User: The target is PaREP1 from Pyrobaculum: MGNSVRAEVVRIPLDKIARARLEESKAEVEVAKKFMEAGLLRNAAGKAFQAWKSYLSYLAIKNQDLFHFEGYKQLGKGLAVPRKEWVLAVVPTTMLAAISEKLREREPDVVELTALALILHEYQYNGPDPSGVVSKIPSDEVAKGLLEHFLKKLEEKLSK
The starting minibinder is: MEEFRKKLEKILEAFAKGKISKKMRKEARKLLKELSNYGPTEEVEEFESLLRALLAEFEDFDDE

This is the structural model for those sequences.
Amino acid sequence: MGNSVRAEVVRIPLDKIARARLEESKAEVEVAKKFMEAGLLRNAAGKAFQAWKSYLSYLAIKNQDLFHFEGYKQLGKGLAVPRKEWVLAVVPTTMLAAISEKLREREPDVVELTALALILHEYQYNGPDPSGVVSKIPSDEVAKGLLEHFLKKLEEKLSK
Amino acid sequence: MEEFRKKLEKILEAFAKGKISKKMRKEARKLLKELSNYGPTEEVEEFESLLRALLAEFEDFDDE
Repeated sequence: MGNSVRAEVVRIPLDKIARARLEESKAEVEVAKKFMEAGLLRNAAGKAFQAWKSYLSYLAIKNQDLFHFEGYKQLGKGLAVPRKEWVLAVVPTTMLAAISEKLREREPDVVELTALALILHEYQYNGPDPSGVVSKIPSDEVAKGLLEHFLKKLEEKLSK
Repeated sequence: MEEFRKKLEKILEAFAKGKISKKMRKEARKLLKELSNYGPTEEVEEFESLLRALLAEFEDFDDE
């Protein structure tokens, strides 16, 4: 009459991946710029958003003391990842605001750029929307300007 | 996508058991490349991030 259920846990070695997350962000920025040069603004927004998630992962791992998560993210078929590792390494879209809020006193502009990244993510999925219902970016022209601004700011952070 | 998920589950089981051979690492990298063939969904983005994170600690899985 013991515990017969066994969960298999996948571990993500946060300290070992921090540099890789930073380098991924740099690479994603370059891809986003190539999409912009090609006029593929929704693809550029997607890569800009991924670049931001990679950068936030790097920052969150470097500031692990700010983050306290319990439990597990279920992956299906009895597989799970500790929630802290899932949030900090994977950076699910639903956690971006929470991560940026925790980082706000240590990392300048992270809250504001996270908000912009989320708006660009909506544009990636929905395209321009003059009504503002499914995207807050009314036109491709506005999207291009916001992308240029966002990528410039992220590049400034990555050059440090 | 069903075929991809079955392959992913086997890779994740291997990571969970700590039995990550060179062959399994190569298969995981092939799965990562396969993800680029799918449209952008939250699930695809999360699996990509997970695989990249799990593979990041290995310098060169063919170089031992």
Where do they meet?

Reply: Binder helix 1 lies against the target's loops around V10 and L75 to L79. Helix 3 runs across target K16, I17, W86 and V90 toward Y125. All structures and binding outcomes here are model predictions, not assay measurements.

User: With the start as the baseline, how does E13→K + A16→S + P40→E + L55→I fare? E13 touches target L79, A16 meets E8 and V10, P40 contacts Y125, and L55 has no steady partner.

Reply: It underperforms in silico by a wide margin. K13 and E40 keep those partners, S16 keeps only V10, and I55 stays unengaged. Binder L54 loses target V10, but no single cause stands out.

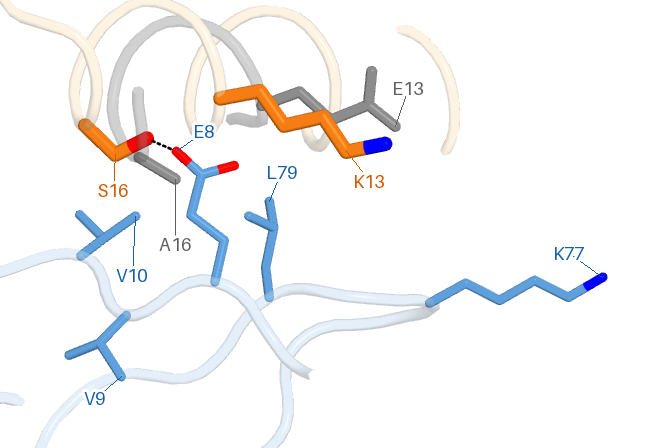
A16→S and E13→K near target E8, V10 and L79, with old side chains gray, new ones orange and target residues blue. Each close-up shows one of several predicted models, with close polar atoms joined by dashes; the description keeps to bonds found in a majority of the models.

User: What about L12→T + E13→V + E45→K + A56→P? L12 and E13 share target L79, L12 also meets L75, E45 hydrogen-bonds to Y125, and A56 touches I17.

Reply: This step badly underperforms in silico, with no reliable placement. Proline may disrupt helix 3, though its effect is not isolated.

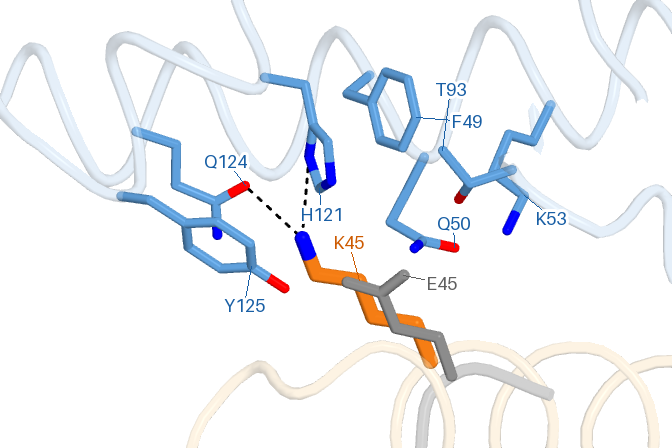
E45→K near target K53, T93 and Y125.

User: And E13→V + A16→Y + L50→M + A53→S? E13 and A16 touch target L79, E8 and V10; L50 rests on I12, L75 and W86; A53 grazes I12, I17 and A89.

Reply: It heavily underperforms in silico, and the binding position becomes uncertain. Tyrosine may be too large for alanine's space.

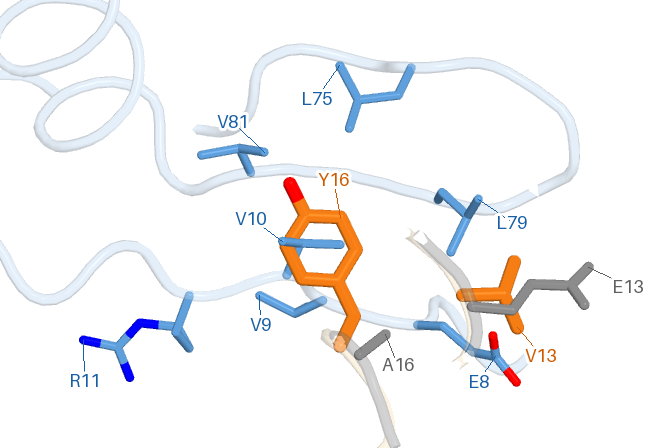
A16→Y and E13→V overlaid on the earlier pose, near target V10 and L79.

User: What does A16→Y + P40→I do, at the contacts with target E8, V10 and Y125?

Reply: The pair underperforms severely in silico, without a dependable pose. The shared tyrosine suggests crowding near target V10, but I40 could contribute.

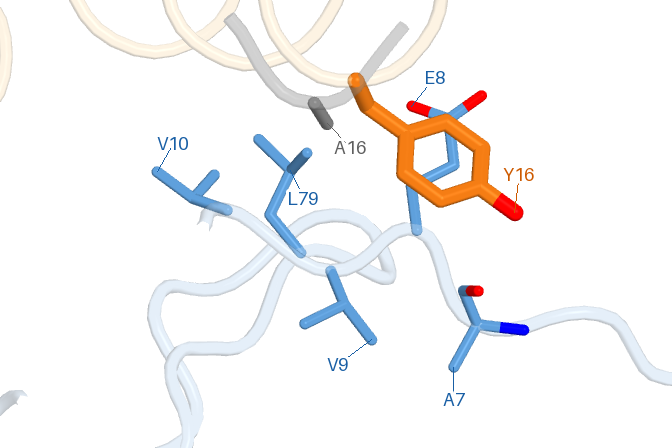
A16→Y overlaid on the earlier pose, beside target E8 and V10.

User: How about E9→Q + E42→R? E9 touches target K77, while E42 hydrogen-bonds to T93, H121 and Y125.

Reply: It roughly matches the baseline in silico and is not kept. Q9 hydrogen-bonds to target K77's backbone, while R42 only brushes T94 and Y125. E42's bonds may be dispensable, or the changes may offset each other.

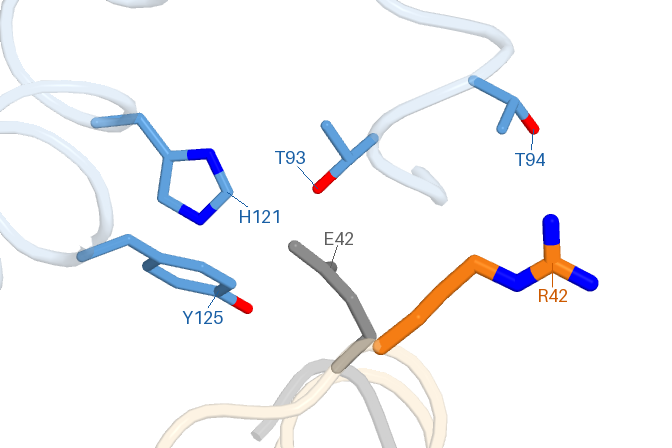
E42→R near target T93, H121 and Y125.

User: What about A56→I + F61→E? A56 touches target I17, and F61 has no steady partner.

Reply: This outperforms in silico and becomes the baseline. I56 covers target I17 and A20, E61 has no steady contact, and binder S49 gains hydrogen bonds to target R21 and A89. Fuller hydrophobic packing plausibly helps, though neither substitution is tested alone.

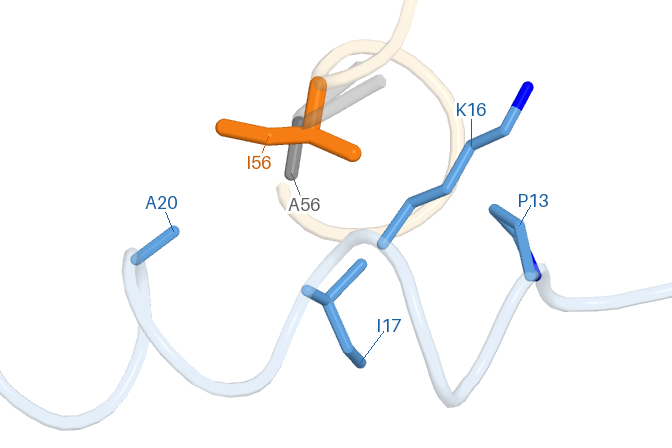
A56→I beside target I17 and A20.

User: And E13→K alone? E13 now sits near a like charge, target E8.

Reply: It sharply underperforms in silico. K13 forms a salt bridge with target E8 and touches L79, but the pose shifts and binder A16 loses E8 and V10. That lost packing may outweigh the charge pairing.

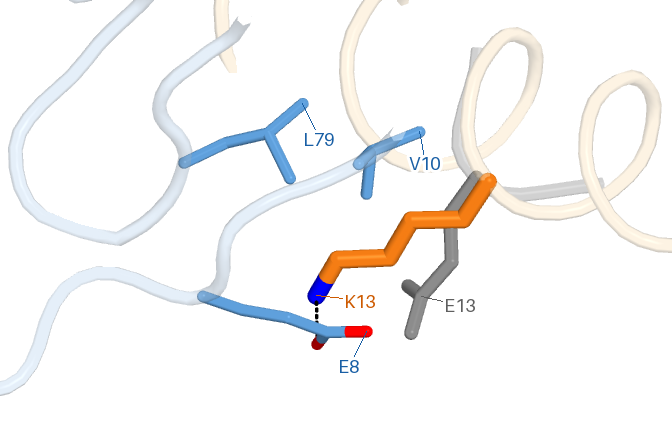
E13→K near target E8, V10 and L79, with the old binder overlaid on the new pose.

User: What happens with L54→F, where leucine rests on target V10 and I12?

Reply: The variant greatly underperforms in silico and has no trustworthy pose. The rigid ring probably fits this pocket poorly despite being hydrophobic.

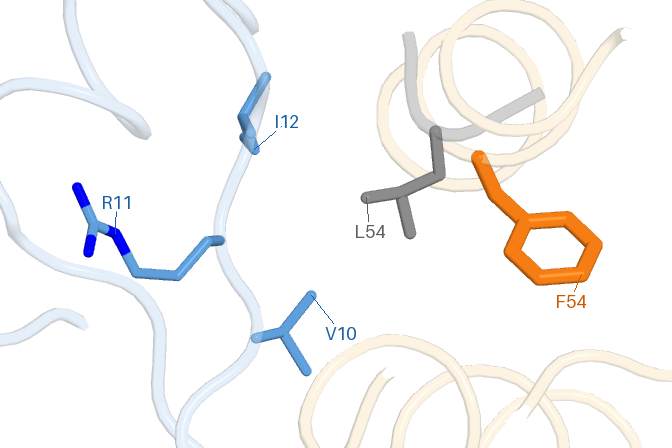
L54→F overlaid on the earlier pose, by target V10 and I12.

User: And E9→W + L12→W + F15→V + L54→Y? E9 touches target K77, L12 skims V10, L75 and L79, F15 grazes V10, and L54 meets V10 and I12.

Reply: In silico it underperforms drastically, with placement unresolved. Another ring at 54 fits the crowding explanation, though the other substitutions may also hurt.

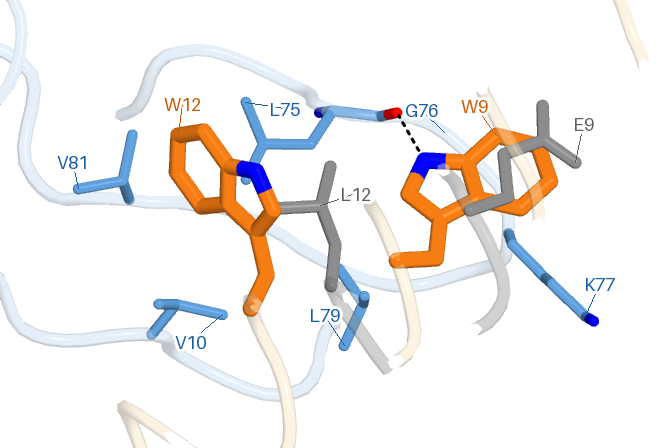
E9→W and L12→W near target V10, L75 and L79.

User: How does E57→I fare? E57 lies against target P13 and K16.

Reply: It outperforms in silico and is carried forward. I57 packs on target K16, I17 and A20, and the pose shifts, bringing binder L8 to L75 and E9 to G76. Isoleucine likely suits this patch, including lysine's hydrocarbon stem, better than a carboxylate does.

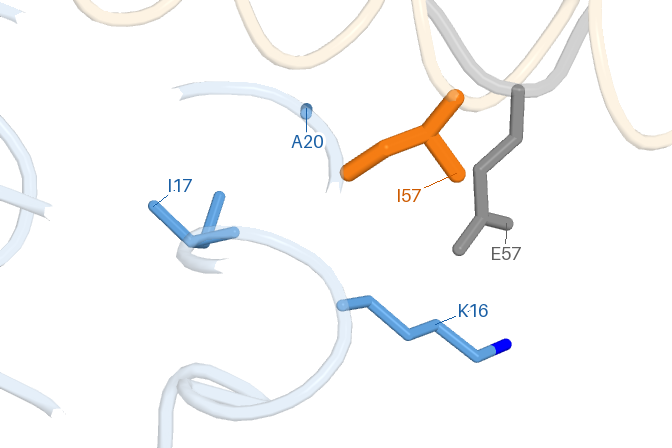
E57→I against target K16, I17 and A20, with the old binder overlaid on the new pose.

User: What about L50→D? L50 now rests on target W86.

Reply: That substitution underperforms in silico by a long way. The binder takes a different pose, with D50 touching target L75 and salt-bridging K73. A charge is probably a poor replacement for hydrophobic cover on tryptophan.

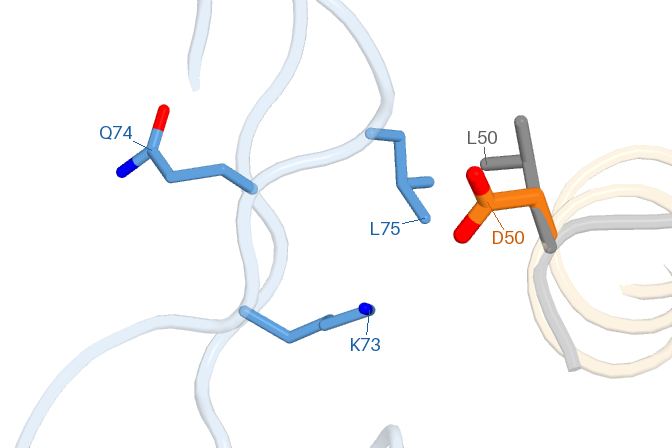
L50→D near target K73 and L75, with the old binder overlaid on the new pose.

User: And E2→F + F15→W + A16→I + L50→Q? E2 grazes target K77, F15 covers P13, K16 and I17, A16 meets V10, and L50 meets W86.

Reply: The combination strongly underperforms in silico, leaving the pose in doubt. Bulk at 15 and 16 or polarity at 50 could be responsible.

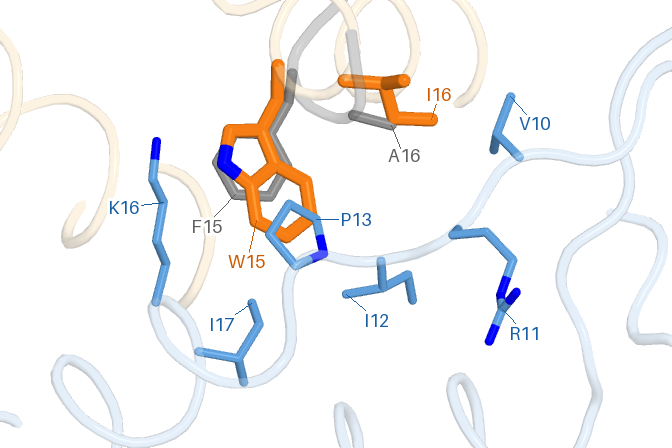
F15→W and A16→I overlaid on the earlier pose, near target V10, P13 and I17.

User: What of E9→W + E13→M + A16→I + I57→W? E9 hydrogen-bonds to the target backbone from G76 to L79, E13 touches L79, A16 meets V10, and I57 covers K16, I17 and A20.

Reply: It massively underperforms in silico, with no convincing arrangement. Tryptophan cannot reproduce glutamate's hydrogen bonding, and the added bulk may clash.

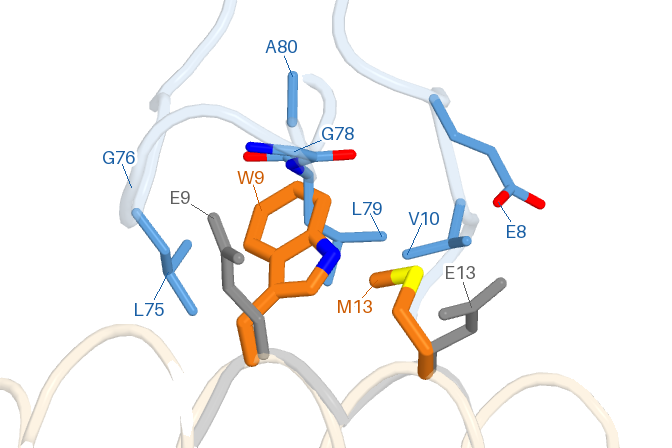
E9→W and E13→M overlaid on the earlier pose, near target G76, G78 and L79.

User: How about L8→F + E45→K + L50→M + D60→I? L8 touches target L75, E45 pairs with K53 and T93, L50 meets W86, and D60 sits near the like-charged E23.

Reply: This step outperforms in silico and replaces the baseline. F8 spans target L75 and W86, M50 covers W86 and V90, I60 rests on R19, and K45 only skims Y125. Broader packing and less repulsion may explain it, but the credit cannot be divided.

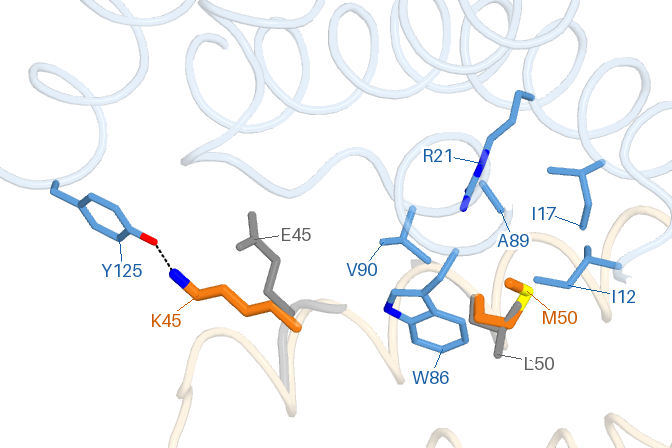
L50→M and E45→K near target W86, V90 and Y125.

User: And R5→I + E9→R + K17→E + M50→A? R5 and E9 hydrogen-bond to the target backbone between L75 and L79, K17 salt-bridges E8, and M50 covers W86 and V90.

Reply: In silico, it underperforms by a large margin. R9 pairs with target E8 but keeps only the K77 backbone bond. I5 and A50 make glancing contact, and E17 disengages. Weaker loop anchoring and thinner packing probably both matter.

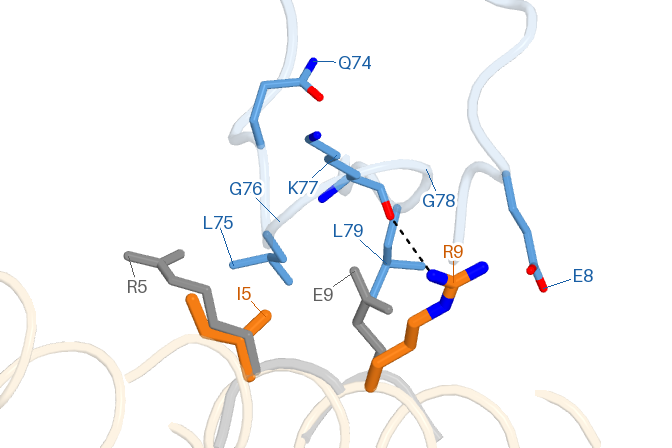
E9→R and R5→I near target E8 and L75 to L79.

User: What about A16→S + S49→K? A16 touches target V10, while S49 hydrogen-bonds to R21 and rests on V90.

Reply: The pair underperforms steeply in silico and cannot be placed reliably. A long, positive lysine may be unwelcome beside target R21, although serine at 16 could also hurt.

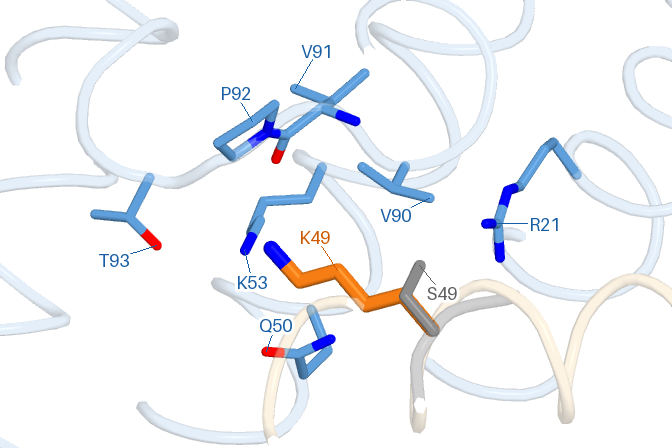
S49→K overlaid on the earlier pose, near target R21 and V90.

User: Which design is best overall?

Reply: The one carrying L8→F + E45→K + L50→M + A56→I + E57→I + D60→I + F61→E. It far outperforms the start in silico, with a confidently predicted interface: MEEFRKKFEKILEAFAKGKISKKMRKEARKLLKELSNYGPTEEVKEFESMLRALLIIFEIEDDE

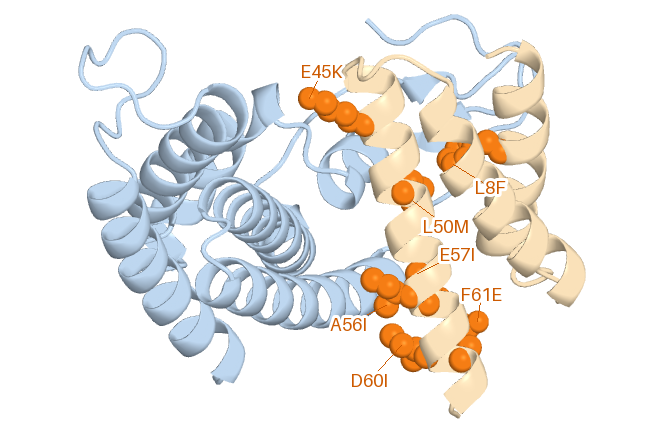
The final complex, with the target pale blue, the binder pale orange and side chains that differ from the start as orange spheres.

User: What does this target want from a binder?

Reply: The predictions favor hydrophobic packing on two patches. Binder I56, I57 and I60 line the target helix from K16 to E24, with isoleucine at 57 the one gain shown in isolation. Binder F8, F47 and M50 gather around target W86.

Polar contacts complete the modelled interface: binder R5 and E9 hold the backbone of the target's L75 to L79 loop, S49 bonds to target R21, and E46, E61 and E64 pair with target K73, K16 and R19.

The predictions disfavor lysine at binder position 13, aspartate at 50 and an aromatic ring at 54. Alanine looks safest at 16, though it is only replaced in combinations. A new salt bridge is no guarantee of better predicted binding when it comes at the expense of packing.